# A nanobody against a BolA-like protein

The binder covers a mostly helical surface of a BolA-like protein, where hydrophobic and polar side chains lie alongside two loop lysines. Every structure and outcome here comes from computation, and none has been checked by experiment.

Target: MSRIERIQEKLSVLKPHFQEIIDESYKHASHYDGIHSHIKIRIAAETLQGKSLIVSHRTINNLLADEFNSGLHALSIEVI

Starting nanobody: EVQLVESGGGLVQAGGSLRLSCVASGITISSSLMAWYRQPPGNERDWVATIYGGSTSYADSVKGRFTVSRDNAKNTLYLQMNSLEPEDTATYYCWDIWENIWGQGTLVTVSS

Folding the sequences together gives this model.
């Protein structure tokens, strides 16, 4: 299962009605495998509605903690 | 201080049932984003079920066999596990996702 597919599955916990996972690795020269090392997430979910950006970003970072341990170098989050 | 304590784990034969409990203090679980996760031996924690408000969701591997619920008067989260299989063997954790608080876990072993 690819990193993008794993991220999609992990974010399903939040029951998003919109999510878009964008590979931005091409912008930042590869360090190791280079695949999906820099990811942008655009997401809308009722479970994030009314939460501060700090809480929302912390929540998503916590859900994806294992990806940071396995080659995810940067994550950009846009909560819609 | 927020604390989550799981209980109800144990040894059960395949096809059996168990109900896990997660007693919360310092938060009100009826207004929290709560989940059950499990960690099989030697593996990462896997999502099992989520409850928020009146909405529940389940991982495909447990759908139809597991039910998450809560008792607001006891501030307790439950996981009813039916038709257990050996691959359900894991330490089960409850998690307050927004506060990032985990319980210590309760071990479930399903023998064939």
């Amino acid at each position: 299962m690819s990193r993008i597919e794993r991220i999609q599955e992990k974010l399903s916990v939040l029951k998003p009605h919109f999510q878009e996972i964008i590979d931005e690795s091409y912008k930042h020269a590869s360090h190791y495998d280079g695949i999906h090392s820099h990811i942008k997430i655009r997401i809308a979910a009722e479970t994030l509605q009314g939460k501060s950006l700090i809480v929302s970003h912390r929540t998503i970072n916590n859900l994806l903690a294992d990806e940071f341990n396995s080659g995810l170098h940067a994550l950009s989050i846009e909560v819609i | 201080e927020v604390q989550l304590v799981e209980s109800g784990g144990g040894l059960v034969q395949a096809g059996g049932s168990l109900r896990l409990s997660c007693v919360a203090s310092g938060i009100t679980i009826s207004s929290s984003l709560m989940a059950w996760y499990r960690q099989p031996p030697g593996n990462e924690r896997d999502w099992v079920a989520t409850i928020y408000g009146g909405s529940t969701s389940y991982a495909d591997s447990v759908k139809g066999r597991f039910t998450v619920s809560r008792d607001n008067a006891k501030n307790t989260l439950y996981l009813q596990m039916n038709s257990l299989e050996p691959e359900d063997t894991a330490t089960y954790y409850c998690w307050d996702i927004w506060e990032n608080i985990w319980g210590q876990g309760t071990l479930v072993t399903v023998s064939s």

Numbering is sequential along each chain, with no antibody scheme applied. All mutations are in the binder. Each variant is compared with the template, the best design so far, and its mutations are kept only if it becomes the new template.

## 1. What does Leu33→Phe + Thr50→Leu + Ser57→Asn do to affinity?

Result: Predicted affinity falls sharply. In the template, Leu33 in CDR1 rests on target Thr47, while in CDR2 Thr50 grazes target Val13 and Ser57 meets target Lys15. The variant has no reliable placement, so contacts cannot explain the loss.

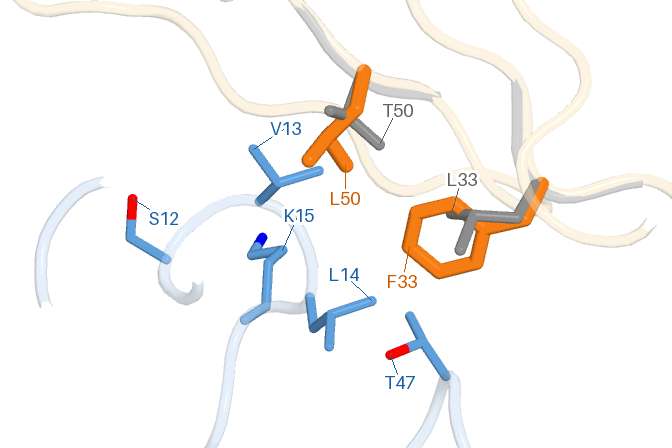
Leu33→Phe + Thr50→Leu overlaid on the template pose near target Val13 and Thr47, with old side chains gray, new ones orange and target residues blue. In every panel, a dashed line is a polar contact in that particular model; the description keeps to bonds found in a majority of the models.

## 2. How does Gly53→Asp + Ile97→Ala + Glu99→Asp alter recognition?

Result: Modelled recognition worsens. Asp53 in CDR2 gains a salt bridge to target Lys15, but in CDR3 Ala97 only brushes the target and the shorter Asp99 loses a faint contact with target Arg58. The binder shifts, giving up packing on target Val13 and Thr47, which may outweigh its new contacts.

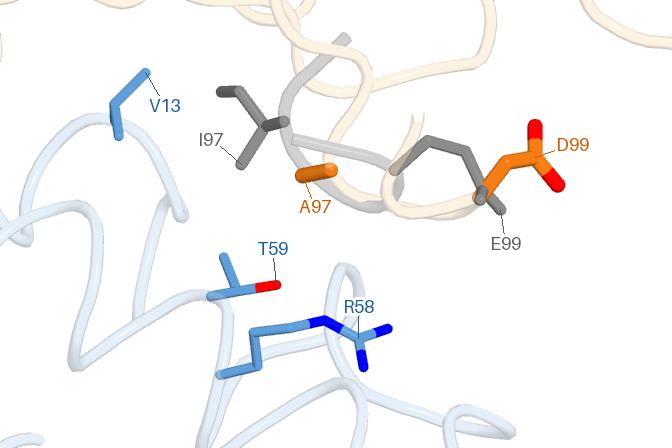
Ile97→Ala + Glu99→Asp beside target Val13, Arg58 and Thr59.

## 3. What follows for binding from Leu33→Arg + Tyr52→Arg?

Result: Predicted binding is greatly reduced. Leu33 and CDR2's Tyr52 both lie against target Thr47, and with arginines there no dependable pose emerges. Two positive charges may be unwelcome on this lysine-flanked surface.

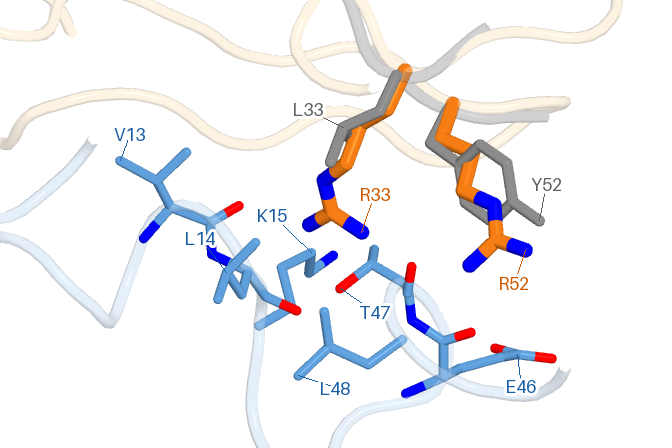
Leu33→Arg + Tyr52→Arg overlaid on the template pose near target Glu46, Thr47 and Leu48.

## 4. Should Ser31→Thr + Leu33→Phe be avoided?

Result: No, it boosts predicted binding and becomes the template. Where Leu33 packs only against target Thr47, the broader Phe33 ring also covers hydrophobic Val13 and Leu14. Binder Trp98 adds packing on target Val55, and binder Asn100 hydrogen-bonds to target Asn62. Position 31 in CDR1 makes no lasting contact either way, so the ring is the likelier cause, though it is not tested alone.

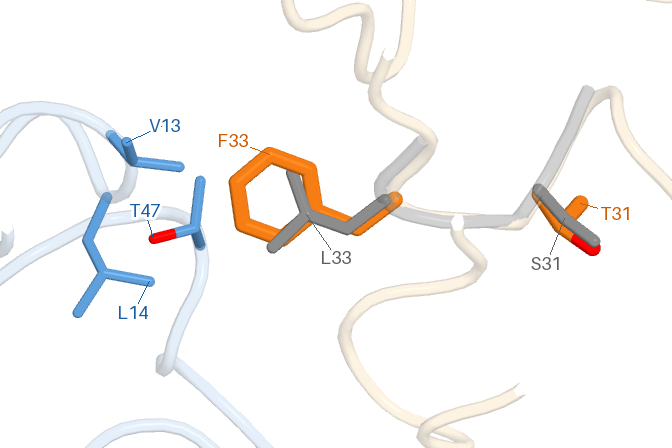
Ser31→Thr + Leu33→Phe with target Val13, Leu14 and Thr47.

## 5. Is Tyr52→Glu + Ser57→Asn a stronger or weaker candidate?

Result: Weaker, the prediction suggests. Glu52 keeps little of the tyrosine's packing on target Thr47, and Asn57 merely skims target Ser12 and Lys15. Phe33 leaves target Leu14, and Trp98 trades its hydrogen bond to the target's Thr47 backbone for extra packing. The fit around Thr47 seems to loosen.

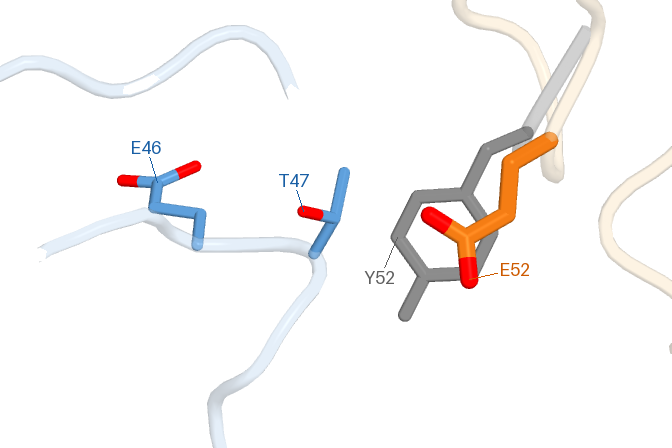
Tyr52→Glu beside target Glu46 and Thr47.

## 6. What effect does Tyr52→Glu + Trp98→Thr have on affinity?

Result: Computed affinity decreases. Glu52 exchanges packing on target Thr47 for a salt bridge to Lys51. In CDR3, Thr98 hydrogen-bonds to target Thr59 and Asn62, giving up the tryptophan's hold on Thr47, Lys51, Val55 and Arg58. Binder Glu99 also pairs with target Arg58, but the new polar contacts apparently fail to make up for losing both aromatic rings.

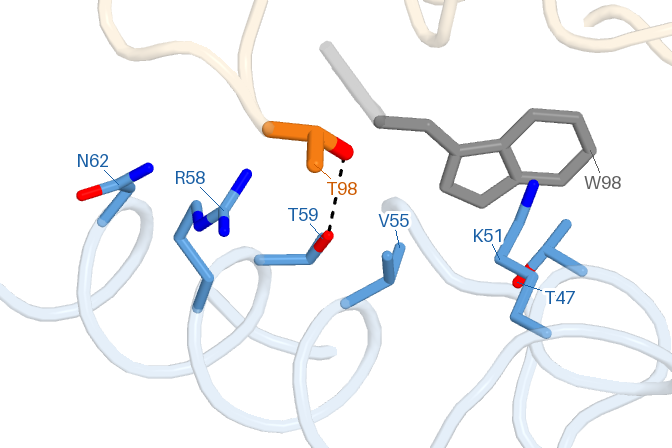
Trp98→Thr among target Thr47, Val55, Thr59 and Asn62.

## 7. How does recognition respond to Phe33→Leu + Ser57→Asp + Glu99→Asp?

Result: Predicted recognition worsens greatly. Leu33 keeps target Thr47 but surrenders Val13 and Leu14, and binder Trp98 comes off target Val55. Asp99 loses its slight touch on target Arg58. Asp57 forms a salt bridge to target Lys15, seemingly poor compensation for the lost hydrophobic packing.

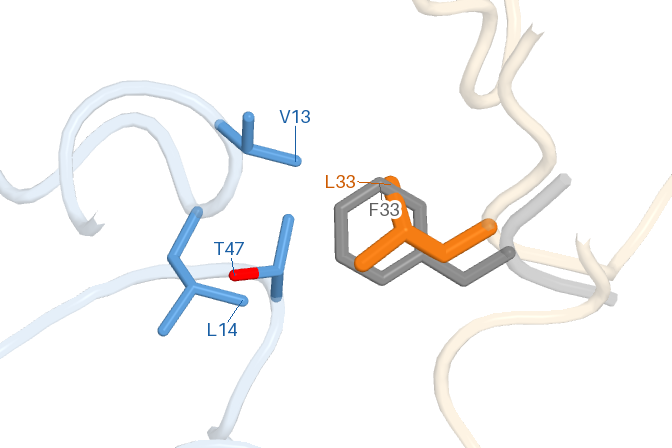
Phe33→Leu facing target Val13, Leu14 and Thr47.

## 8. What does Tyr52→Pro + Ile97→Ser + Asn100→His mean for binding?

Result: Much reduced binding is predicted, with no trustworthy pose. The mutations replace a ring on target Thr47, a light contact with target Val13 and Thr59, and CDR3's hydrogen-bond partner for target Asn62. Proline could also distort CDR2, but the causes cannot be separated.

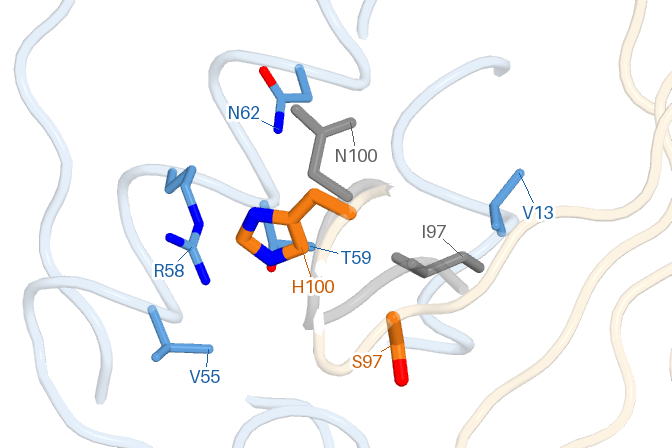
Ile97→Ser + Asn100→His overlaid on the template pose near target Val13, Thr59 and Asn62.

## 9. Is Thr50→Leu + Ser57→Asn + Trp98→Thr one to avoid?

Result: No, modelled binding improves, and this becomes the template. The pose shifts. Leu50 packs against target Val13, which threonine only grazed, and Asn57 goes from brushing target Lys15 to packing on it and hydrogen-bonding to the Ser12 and Val13 backbone. Thr98 releases target Thr47 and Lys51, keeps Val55, and hydrogen-bonds to Thr59 and Asn62. Phe33 leaves target Val13 for Leu48 and Thr59.

All three mutations have appeared in losing variants, so they probably depend on their surroundings. This design differs from variant 1 only by Thr31 and Thr98.

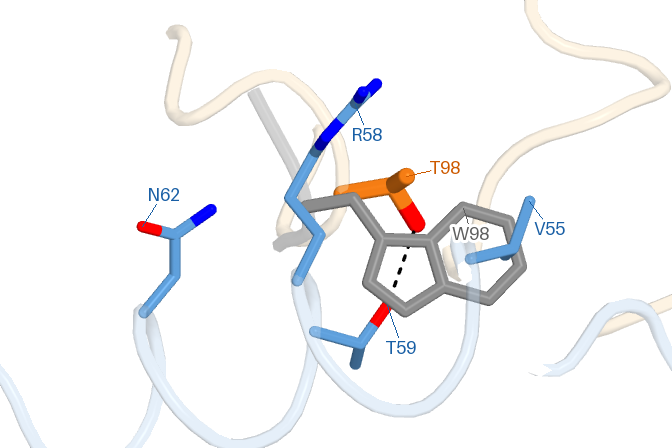
Trp98→Thr near target Val55, Thr59 and Asn62, with the old binder overlaid on the new pose.

## 10. Would Phe33→Leu + Asn57→Thr make a stronger or weaker binder?

Result: Far weaker, by prediction. Phe33 nestles among target Leu14, Thr47, Leu48, Val55 and Thr59, whereas Leu33 hardly reaches the surface. Thr57 stays against target Lys15 but lacks the amide's hydrogen bonds to the Ser12 and Val13 backbone. Either loss could matter.

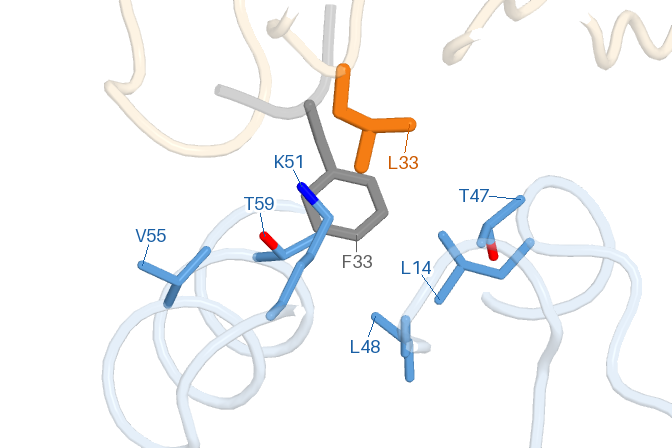
Phe33→Leu amid target Leu14, Thr47, Leu48, Val55 and Thr59.

## 11. How is affinity affected by Ser55→Gln + Asn100→Asp?

Result: Expected affinity decreases. Gln55 in CDR2 keeps serine's contact with target Thr47 and adds Glu46, while Asp100 sits against target Asn62 as the asparagine does. These contacts do not account for the decline.

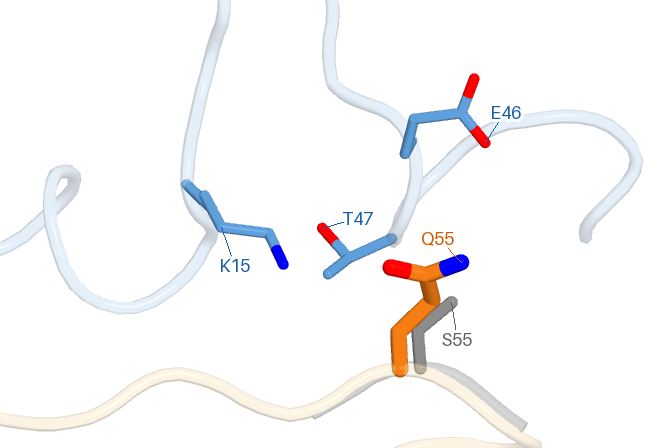
Ser55→Gln near target Lys15, Glu46 and Thr47.

## 12. How does Tyr52→Asp + Ile97→Tyr change recognition?

Result: Computed recognition deteriorates badly, and the binder finds no convincing position. In the template, Tyr52 leans on target Lys51, while Ile97 packs against target Thr59 and Leu63 and bonds to Asn62 through its backbone. A tyrosine may be too bulky against that helix.

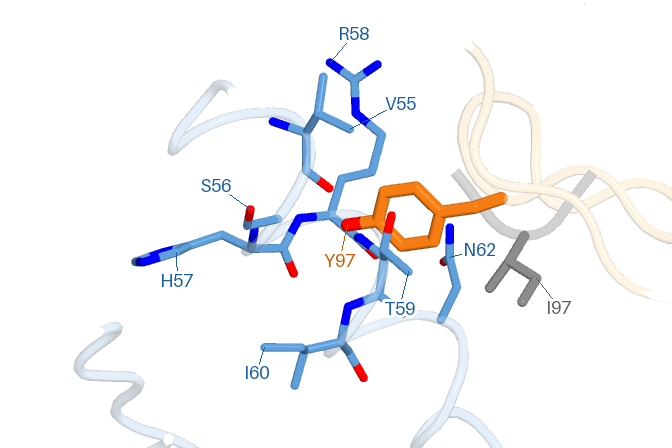
Ile97→Tyr overlaid on the template pose near target Arg58, Thr59 and Asn62.

## 13. What is the binding consequence of Thr56→Asp + Ile97→Gln?

Result: Predicted binding is heavily reduced, again without a reliable pose. Thr56 in CDR2 has only a glancing contact with target Lys15 to lose. A polar glutamine replacing isoleucine against target Thr59 and Leu63 is the likelier problem, although the aspartate may contribute.

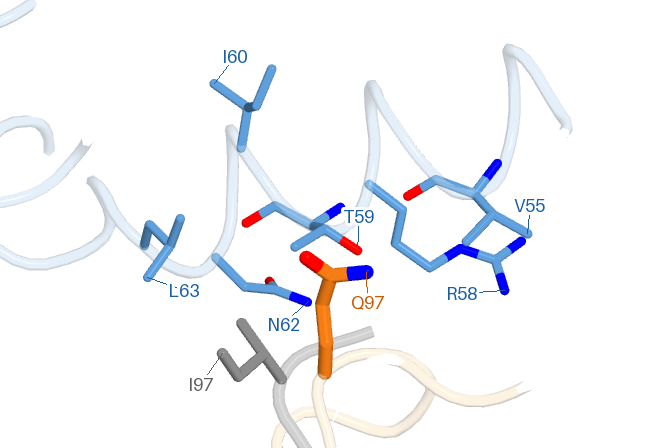
Ile97→Gln overlaid on the template pose near target Thr59, Asn62 and Leu63.

## 14. Should a designer steer clear of Leu50→Ser + Tyr52→Phe?

Result: Yes, predicted binding drops steeply. Phe52 keeps target Lys51 and adds Thr47. Ser50 swaps leucine's packing on target Val13 for a hydrogen bond to its backbone, and Asn57 loses its own bond there. Uncovering the valine and disturbing Asn57 plausibly explain the drop.

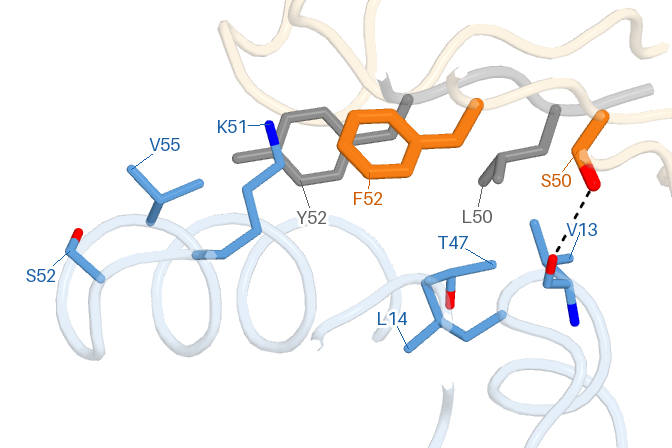
Leu50→Ser + Tyr52→Phe with target Val13, Thr47 and Lys51.

## 15. Does Phe33→Ser + Tyr52→Asp give a stronger or weaker candidate?

Result: Neither; it is predicted to be about equivalent, and the template stays. Ser33 forfeits the ring's extensive packing. Asp52 turns the contact with target Lys51 into a salt bridge and packs on Thr47, while binder Thr56 gains a backbone bond to target Lys15. These gains may offset the loss, so Phe33 is not indispensable. The tolerance of Asp52 here also points toward Tyr97 as the trouble in variant 12.

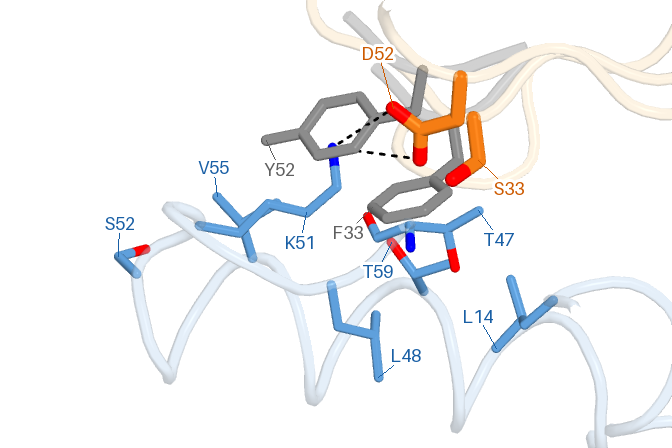
Phe33→Ser + Tyr52→Asp near target Leu14, Thr47, Lys51 and Thr59.

## 16. What happens to affinity with Phe33→Lys + Tyr52→Trp + Asn100→His?

Result: Modelled affinity plunges, and no credible pose remains. Lys33 brings charge to the largely hydrophobic patch that phenylalanine covers, Trp52 adds bulk beside target Lys51, and His100 replaces a contact with target Asn62. Any of them could be responsible.

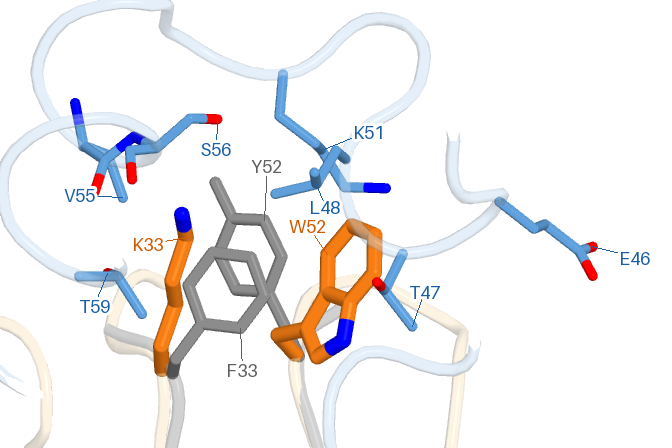
Phe33→Lys + Tyr52→Trp overlaid on the template pose near target Thr47, Leu48, Lys51 and Val55.

## 17. How does Tyr52→Gln + Trp95→Ser affect recognition?

Result: Predicted recognition improves, making this the template. Gln52 packs on target Thr47 instead of Lys51, and binder Thr56 gains a backbone hydrogen bond to target Lys15. In CDR3, Ser95 abandons the tryptophan's contacts with target Asn62 and Leu63, and Asn100 also leaves Asn62. Smaller side chains may let the loops settle better, but the contacts do not clearly explain the gain.

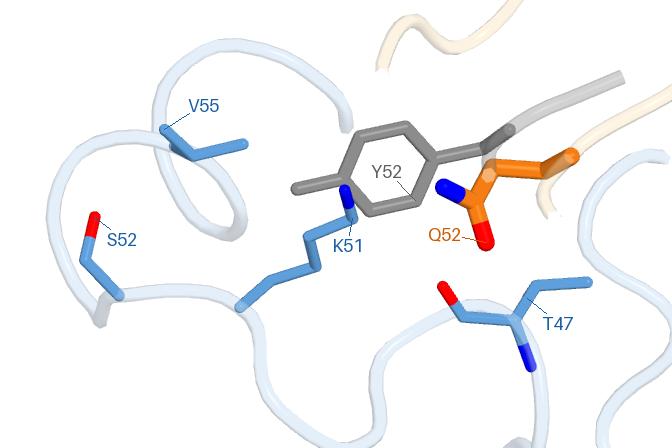
Tyr52→Gln beside target Thr47, Lys51 and Val55.

## The best design

Variant 17 is the best overall, with a confidently modelled interface and far better predicted binding than the start. It carries Ser31→Thr + Leu33→Phe + Thr50→Leu + Tyr52→Gln + Ser57→Asn + Trp95→Ser + Trp98→Thr.

Final nanobody: EVQLVESGGGLVQAGGSLRLSCVASGITISTSFMAWYRQPPGNERDWVALIQGGSTNYADSVKGRFTVSRDNAKNTLYLQMNSLEPEDTATYYCSDITENIWGQGTLVTVSS

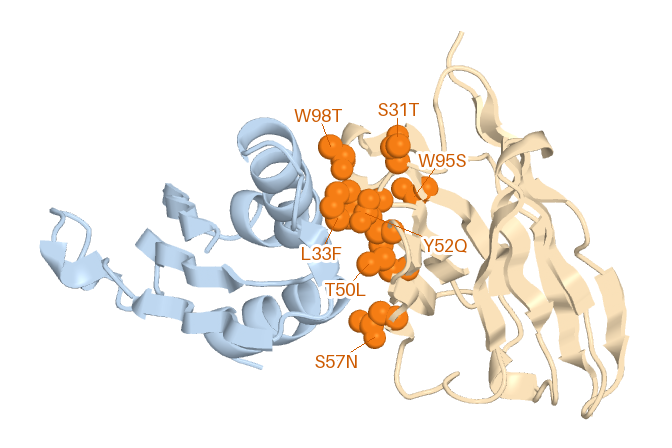
The final complex, with the target pale blue, the binder pale orange and the changed side chains as orange spheres.

## What does this target want from a binder?

The predictions favor a hydrophobic centre: Phe33 against target Leu14, Thr47, Leu48, Lys51, Val55 and Thr59, Leu50 and framework Trp47 over target Val13, and Ile97 on target Thr59 and Leu63.

Around it they favor well-placed polar groups. Asn57 bonds to the target's Ser12 and Val13 backbone, Thr98 to target Thr59 and Asn62, and Glu99 pairs with target Arg58. Gln52 rests on target Thr47, and neither position 52 nor 95 needs a ring in this setting.

They argue against a positive charge or a return to leucine at 33, serine at 50, replacing Ile97, and counting on a new salt bridge to repay lost packing. Because every variant combines mutations, these preferences are inferences and are safest applied together.